# Mutating a minibinder against UPF0102 protein AD998_17770

The target was UPF0102 protein AD998_17770, from the Bacteroidota/Chlorobiota group.

Target sequence: MGKQKKNTLAKGLEQEQKALAFLENKGYTLLAQNYRYKKGEIDLIVQKENWIVFVEVRFRASNEFGYPEQTISASKKKLLLQTAEQYTYETAWQGNIRFDVVAILGDTLEHFEDAII

Starting binder: MLSEEEEREEEERFEELFREHFDKLKELLEEIKKKLEEGGATREDAERLAEEIEKMYEDEELRRGVKRFNGVIVLFVIIYYKIQLEKILEALEQ

Modelled complex:
Amino acid sequence: MGKQKKNTLAKGLEQEQKALAFLENKGYTLLAQNYRYKKGEIDLIVQKENWIVFVEVRFRASNEFGYPEQTISASKKKLLLQTAEQYTYETAWQGNIRFDVVAILGDTLEHFEDAII
Amino acid sequence: MLSEEEEREEEERFEELFREHFDKLKELLEEIKKKLEEGGATREDAERLAEEIEKMYEDEELRRGVKRFNGVIVLFVIIYYKIQLEKILEALEQ
Repeated sequence: MGKQKKNTLAKGLEQEQKALAFLENKGYTLLAQNYRYKKGEIDLIVQKENWIVFVEVRFRASNEFGYPEQTISASKKKLLLQTAEQYTYETAWQGNIRFDVVAILGDTLEHFEDAII
Repeated sequence: MLSEEEEREEEERFEELFREHFDKLKELLEEIKKKLEEGGATREDAERLAEEIEKMYEDEELRRGVKRFNGVIVLFVIIYYKIQLEKILEALEQ
């Protein structure tokens, strides 16, 4: 167990908190964080008006930008959909849903609405 | 409903469209950085970069491909070039 693995987990949580603060400043309210169903996990579930938004947070340090594969895999996308469907079932949500990405490159954050499904 | 071959062809088109945007941005940024070093960069250069970033952001076919083929790299490219644009604008103001 190296410090590097623990630091990576802490960095991931730090980036999720930055994304949450940004979304809260845009008027979103946190409903759940790191919601899990079976093998799927959704980083943030937030609400604004009649929208529940399932948010994936992606982070890259500024010096790590390159050309490697930067996709949400087909299997991950399927798990996201299954997990979101479970959440809407459990909460009996009948409003709108959307899947967004918050991308963080170094210290710069951008919110991309409707970017996954 | 698309066949597996048609799906692969559409993914290849998405990747090609992304590469076209990326290559244009890369070439333009390299040109502007050279002009900055030589003292010849202008606000028009920054406006050209901003326009190309906007074209990529608003490309509907590219946006549909991001969703369909899980092309999150497109989003990071947009952020990267927005950062470079801000650096260029700061350099021009001094």

Every structure here, like every gain, loss or tie in binding, is a computational estimate rather than a measurement.

Round 1. Following Tyr57Arg, in the binder's second helix, predicted binding was essentially unaltered. Neither version settled into a reliable position on the target, so there were no dependable contacts to compare. The starting binder remained the best design so far.

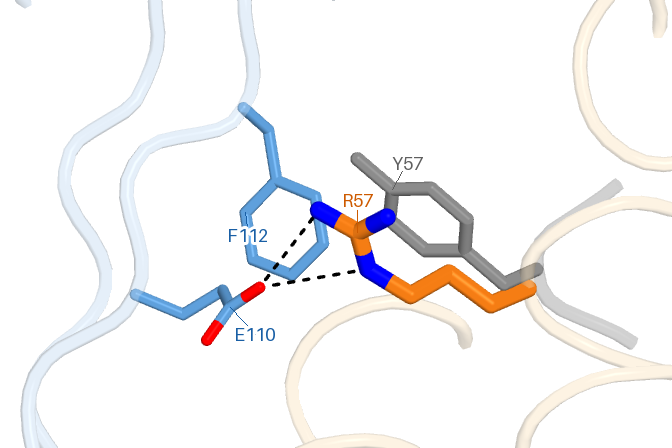
Tyr57Arg near target Glu110 and Phe112, with the old side chain in gray, the new one in orange and target residues in blue. These views use one predicted model apiece and draw its polar contacts as dashes; some don't hold up in repeat predictions, and the text doesn't count them.

Round 2. The binder bearing Gly71Asn/Val72Ile/Phe76Glu was predicted to stick less well than the best design so far. These mutations stiffened a loop, enlarged a side chain in helix 4 and swapped a nearby ring for a charge. The docking remained uncertain, none could be blamed individually, and all were dropped.

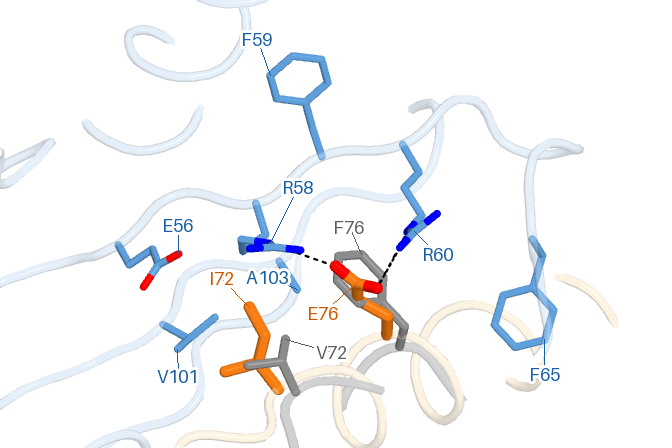
Phe76Glu and Val72Ile, with target residues including Glu56, Arg58, Arg60 and Val101.

Round 3. Phe76His: a worse binder, by prediction. Histidine kept a ring at this helix 4 position but made it smaller and more polar. With no trustworthy pose to explain the loss, phenylalanine stayed.

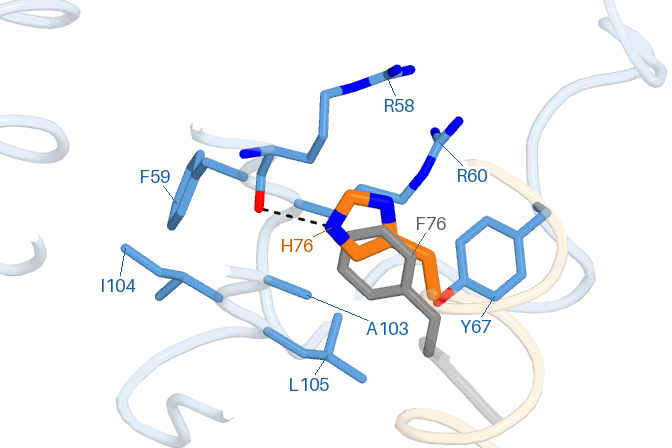
Phe76His, with target residues including Arg58, Phe59, Arg60 and Leu105.

Round 4. Here's my read on Val72Ile/Phe76Leu: probably a loss in predicted affinity. Both mutations kept helix 4 greasy, yet the binder still found no clear placement, and the pair was discarded.

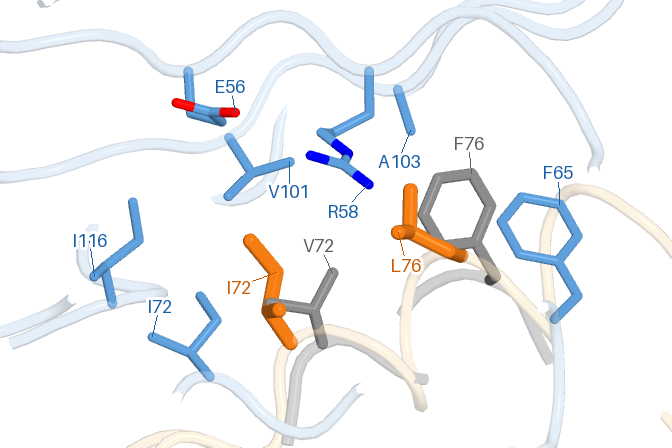
Phe76Leu and Val72Ile, with target residues including Arg58, Val101, Ala103 and Ile116.

Round 5. With the Phe76Ser mutant, computed binding was diminished. Serine removed most of the side chain, and the pose was again unresolved. Every replacement of binder Phe76 so far had fared worse, hinting that its large ring was useful in the starting sequence.

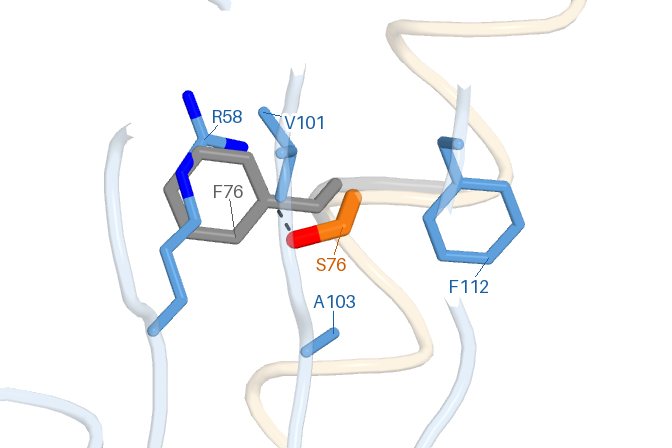
Phe76Ser near target Arg58, Val101, Ala103 and Phe112, with the old binder laid onto the new pose.

Round 6. As for Ile73Glu, the binder ended up binding better in the model. A well-defined pose appeared, in which the new glutamate on helix 4 formed a salt bridge with target Arg60 and lay against target Pro68. A charge pair is choosier about geometry than a hydrophobic contact, which may have helped fix the orientation. This became the best design so far.

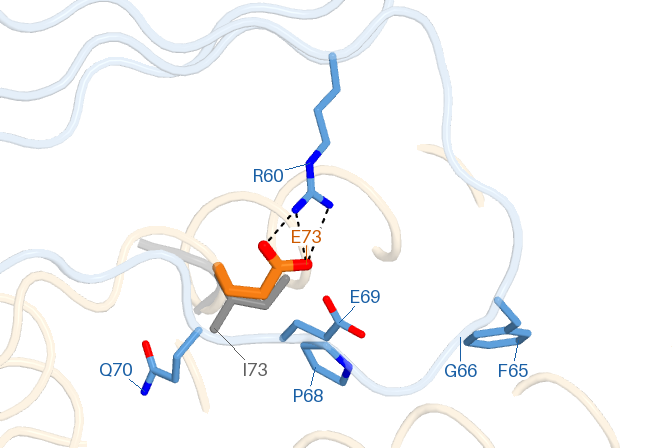
Ile73Glu, with target residues including Arg60, Phe65 and Pro68.

Round 7. Following Tyr57Arg on this new background, predicted binding was about the same. The tyrosine had only grazed target Phe112. Arginine rested against that ring and target Glu110, formed a salt bridge with the latter and hydrogen-bonded to the backbone of target His111. Binder Arg63 also reached the backbone of target Glu113. Exposed polar contacts may barely repay the cost of displacing water, and the mutation was not kept.

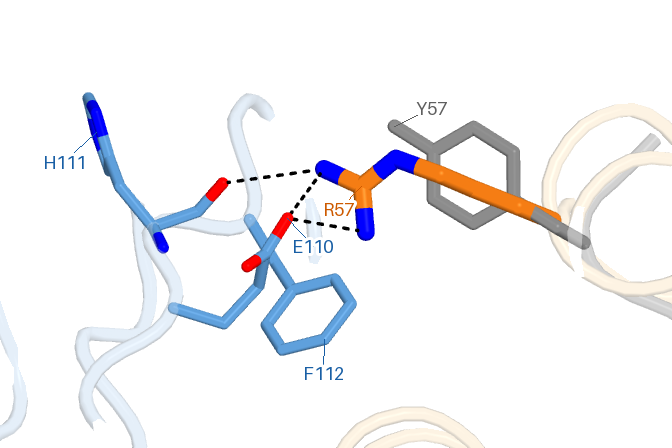
Tyr57Arg beside target Glu110, His111 and Phe112.

Round 8. The binder bearing Glu11Phe was expected to stick better than the best design so far, and replaced it. The glutamate in helix 1 had made no lasting contact, and the phenylalanine only brushed target Glu69 and Gln70. Elsewhere, binder Asp23 gained a hydrogen bond to target Tyr67 and binder Ile78 met target Phe112, while binder Asn70 left target Ile72. The benefit may have been indirect, or come from removing a negative charge near target Glu69.

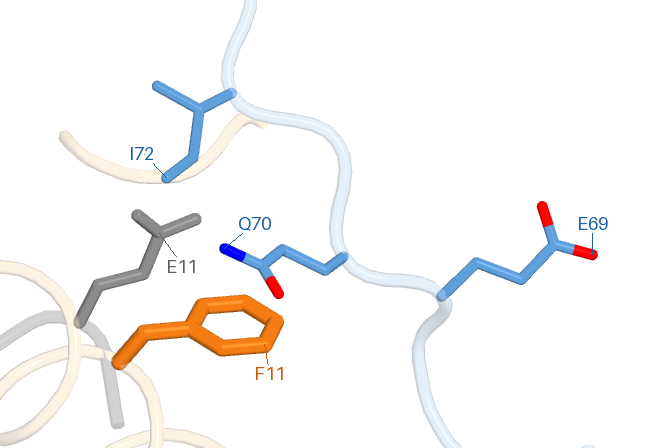
Glu11Phe near target Glu69, Gln70 and Ile72.

Round 9. Ile79Thr: no real change in computed binding. From helix 4, isoleucine had covered target Ala103, Leu105, Thr108, Glu110 and Phe112, whereas the smaller threonine reached only Leu105 and Glu110. That partly polar patch apparently tolerated either side chain. Isoleucine stayed.

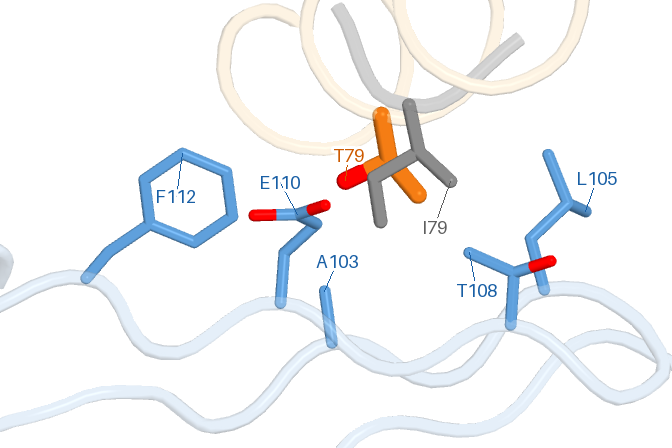
Ile79Thr with target Ala103, Leu105, Thr108, Glu110 and Phe112.

Round 10. My read on Glu73Arg/Ile83Met: probably a drop in modelled affinity. Methionine, further along helix 4, kept the isoleucine's contacts with target Leu105 and Thr108. Arg73, however, lost the salt bridge to target Arg60 and every hold on the loop at target Phe65, Gly66 and Pro68. Binder Phe18, Arg19 and Asp23 let go of that loop too. Putting a positive charge near an arginine was the likelier culprit, though it was not tested alone. Neither mutation was retained.

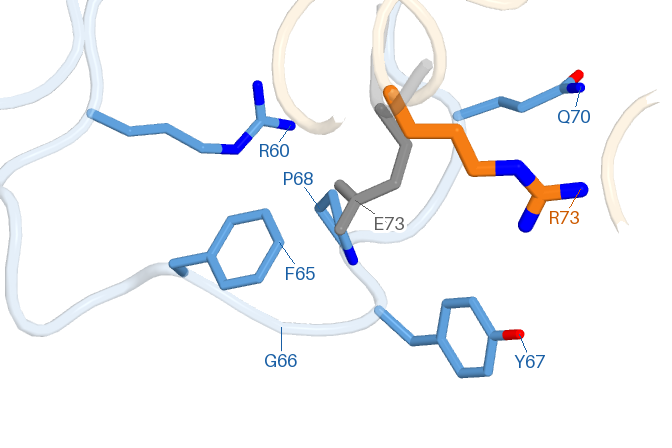
Glu73Arg, with target residues including Arg60, Phe65, Gly66 and Pro68.

Round 11. With the Phe11Leu/Ile83Asp mutant, predicted binding was preserved. Leucine traded light contact with target Glu69 and Gln70 for equally light contact with target Ile72. Aspartate gave up the packing against target Leu105 and Thr108 but hydrogen-bonded to Thr108, suggesting that position 83 could be polar. The best design so far was unchanged.

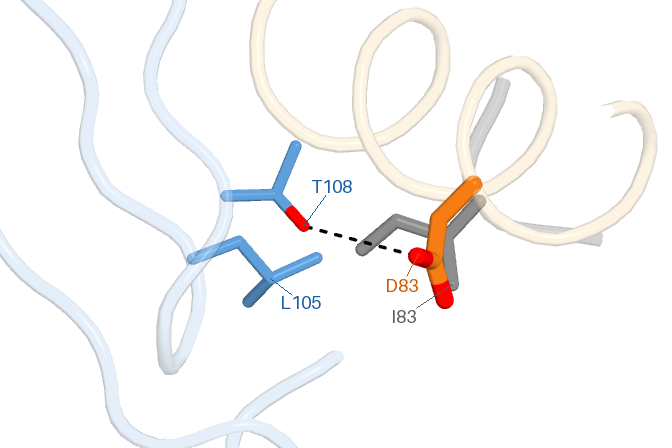
Ile83Asp beside target Leu105 and Thr108.

Round 12. As for Val72Tyr/Phe76Glu/Ile79Thr, the binder came out better in the prediction, and all three were kept. Valine had touched only target Arg58, while tyrosine stretched across target Glu56, Arg58, Val101 and Ile116. Glu76 surrendered the phenylalanine's contacts with target Phe59, Ala103 and Leu105 but formed salt bridges with Arg58 and Arg60. Thr79 shrank its footprint as before. The pose also shifted: helix 1 left target Tyr67 and Pro68, and binder Phe11, Phe14 and Phe18 gathered around target Ile72. Phe76Glu had been part of a loss in round 2, so its value probably depended on its neighbours and the pose.

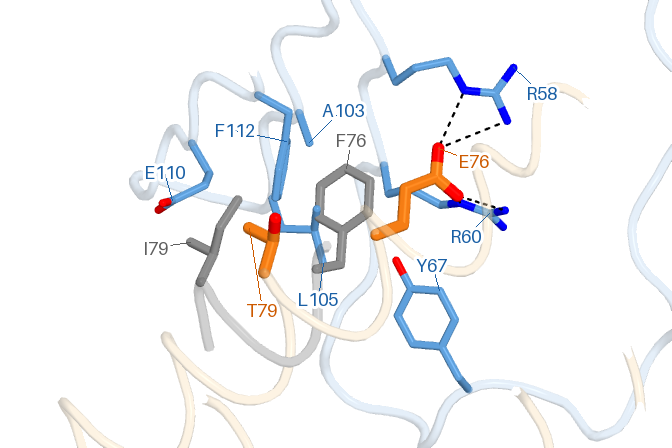
Phe76Glu and Ile79Thr, with target residues including Arg58, Arg60, Leu105 and Glu110.

Round 13. Following Tyr57Arg in the shifted pose, predicted binding was sharply reduced. The tyrosine had now been resting properly against target Phe112, and with arginine the model could no longer place the binder reliably. Perhaps this arrangement relied on the contact between the rings, although that hardly explains so large a drop. Tyrosine stayed.

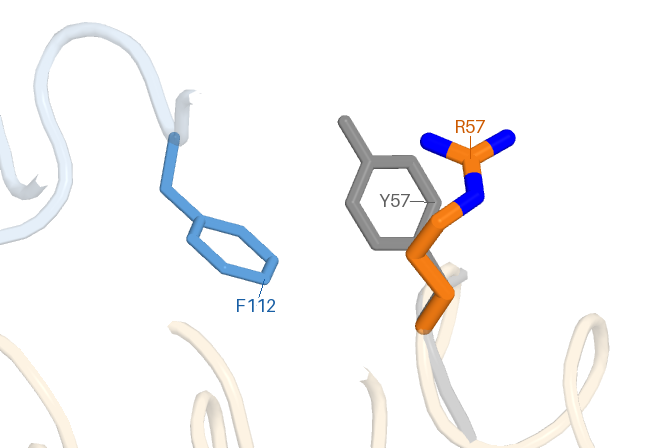
Tyr57Arg near target Phe112, with the variant laid onto the earlier design's pose.

Round 14. The binder bearing Phe11Ile/Arg19Ser/Glu86Gly was predicted to hold the target less well than the best design so far, and was set aside. Ile11 still touched target Ile72, Ser19 lost the arginine's faint contact with target Glu69 and Gln70, and position 86 made no steady contact either way. Binder Phe18 moved from target Ile72 to Pro68, and binder Glu73 lost target Ile72 and Ser73, though binder Phe69 picked up Ile72. That reshuffling may have hurt, as might a flexible glycine within helix 4.

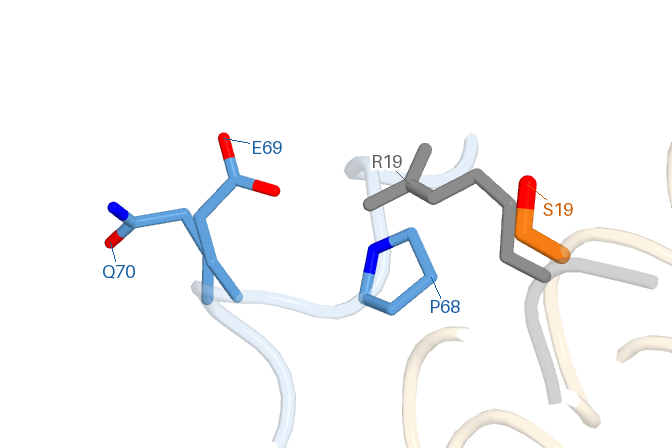
Arg19Ser near target Pro68, Glu69 and Gln70.

Round 15. Phe18Lys/Lys67Leu/Tyr72Trp: a far worse binder in the calculation, and not kept. No dependable pose survived. Binder Phe18 had covered target Ile72, binder Lys67 in helix 3 had paired with target Asp114 and leaned on Ile116, and binder Tyr72 had spanned the patch around target Val101. Charging a hydrophobic contact, deleting a salt bridge and enlarging a well-seated ring could each have done damage.

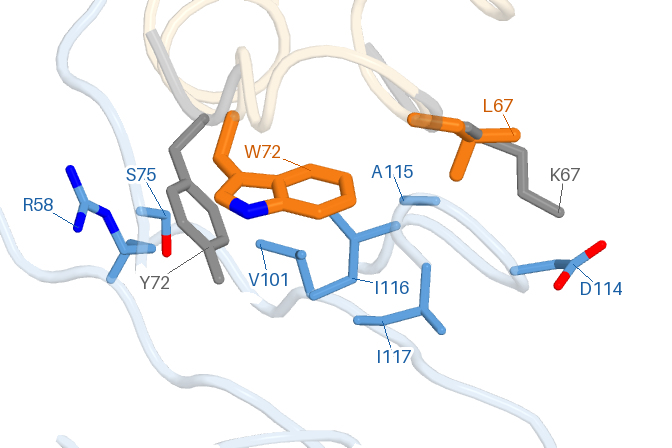
Tyr72Trp and Lys67Leu near target residues including Arg58, Val101, Asp114 and Ile116, with the variant laid onto the earlier design's pose.

Round 16. Here's my read on Gly71Ala/Ile83Ser: probably a large gain in predicted affinity. In the loop before helix 4, glycine had skimmed target Ile72, and alanine skimmed target Ser73 instead. Ser83 lost target Leu105 but stayed against Thr108 and hydrogen-bonded to it. Binder Phe11 extended onto target Ser73 and Ala74 and binder Glu15 reached target Ile72, while binder Glu73 lost its hydrogen bond to the Ser73 backbone. Alanine may have steadied the loop while serine suited its polar partner, but their shares could not be separated. Both were carried forward.

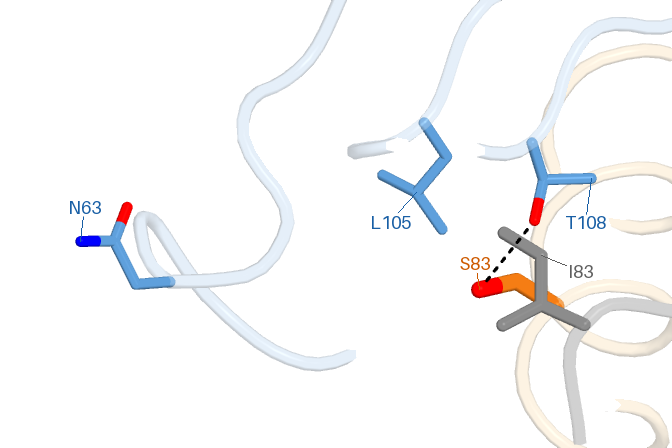
Ile83Ser with target Asn63, Leu105 and Thr108.

Round 17. With the Phe14Leu/Tyr57Arg/Tyr80Ala mutant, computed binding was enhanced, and the set was kept. Leu14 maintained the contact with target Ile72. Arg57 stayed against target Phe112 and added the Glu110 salt bridge and His111 backbone hydrogen bond seen in round 7. Ala80, in helix 4, still touched target Tyr67 but no longer Leu105, and binder Glu73 regained the backbone of target Ser73. Since Tyr57Arg alone had never helped, the smaller side chains or the previous round's mutations may have let it fit.

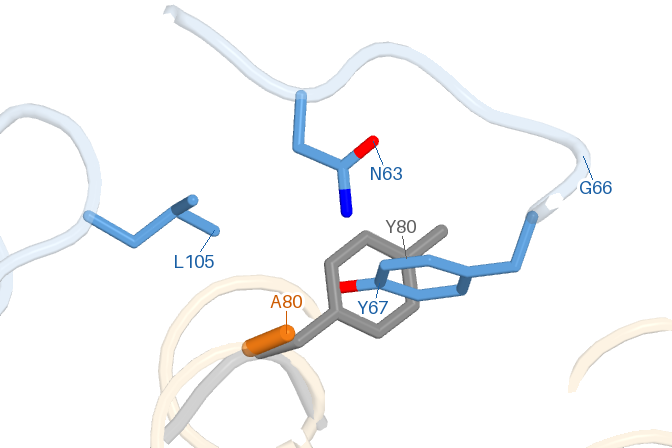
Tyr80Ala with target Asn63, Gly66, Tyr67 and Leu105.

That last design was the best overall, with a confidently modelled interface and far better predicted binding than the start. It carried Glu11Phe/Phe14Leu/Tyr57Arg/Gly71Ala/Val72Tyr/Ile73Glu/Phe76Glu/Ile79Thr/Tyr80Ala/Ile83Ser.

Final binder: MLSEEEEREEFERLEELFREHFDKLKELLEEIKKKLEEGGATREDAERLAEEIEKMREDEELRRGVKRFNAYEVLEVITAYKSQLEKILEALEQ

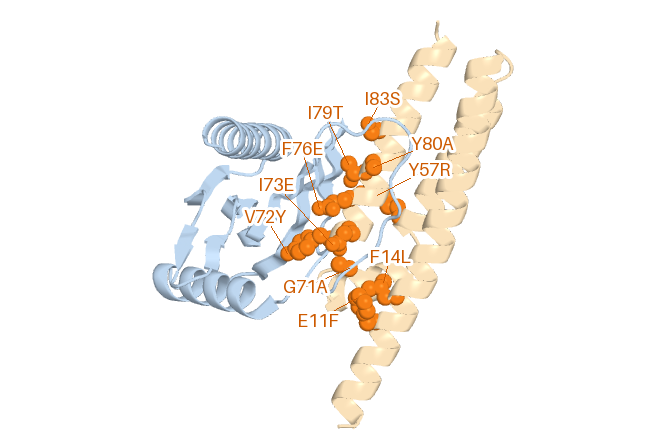
The final complex, with the target in pale blue, the binder in pale orange and side chains that differ from the start as orange spheres.

So what does this target want? The predictions favor acidic side chains on helix 4 near target Arg58 and Arg60. Binder Glu73 first made that connection. In the final pose, binder Glu76 paired with both arginines, and Glu73 hydrogen-bonded to target Ser73. They also favor hydrophobic cover for target Ile72 from binder positions 11, 14 and 18, and a tyrosine at binder position 72 lying across target Arg58, Val101 and Ile116.

Around that core, the best models matched polar groups with polar partners. Binder Lys67 paired with target Asp114, and binder Arg57 and Lys82 with target Glu110, though arginine at 57 appeared in a gain only in combination. Binder residues 67 to 70 hydrogen-bonded through their backbone to target Ser75 and Lys77. Small side chains were enough further along helix 4: threonine at 79, alanine at 80, and serine at 83 to bond with target Thr108.

The predictions argue against a positive charge at binder position 73, and against disturbing Phe18, Lys67 and Tyr72 together. They also discourage assuming that a mutation will behave the same way once its neighbours or the pose have changed, as positions 57 and 76 showed.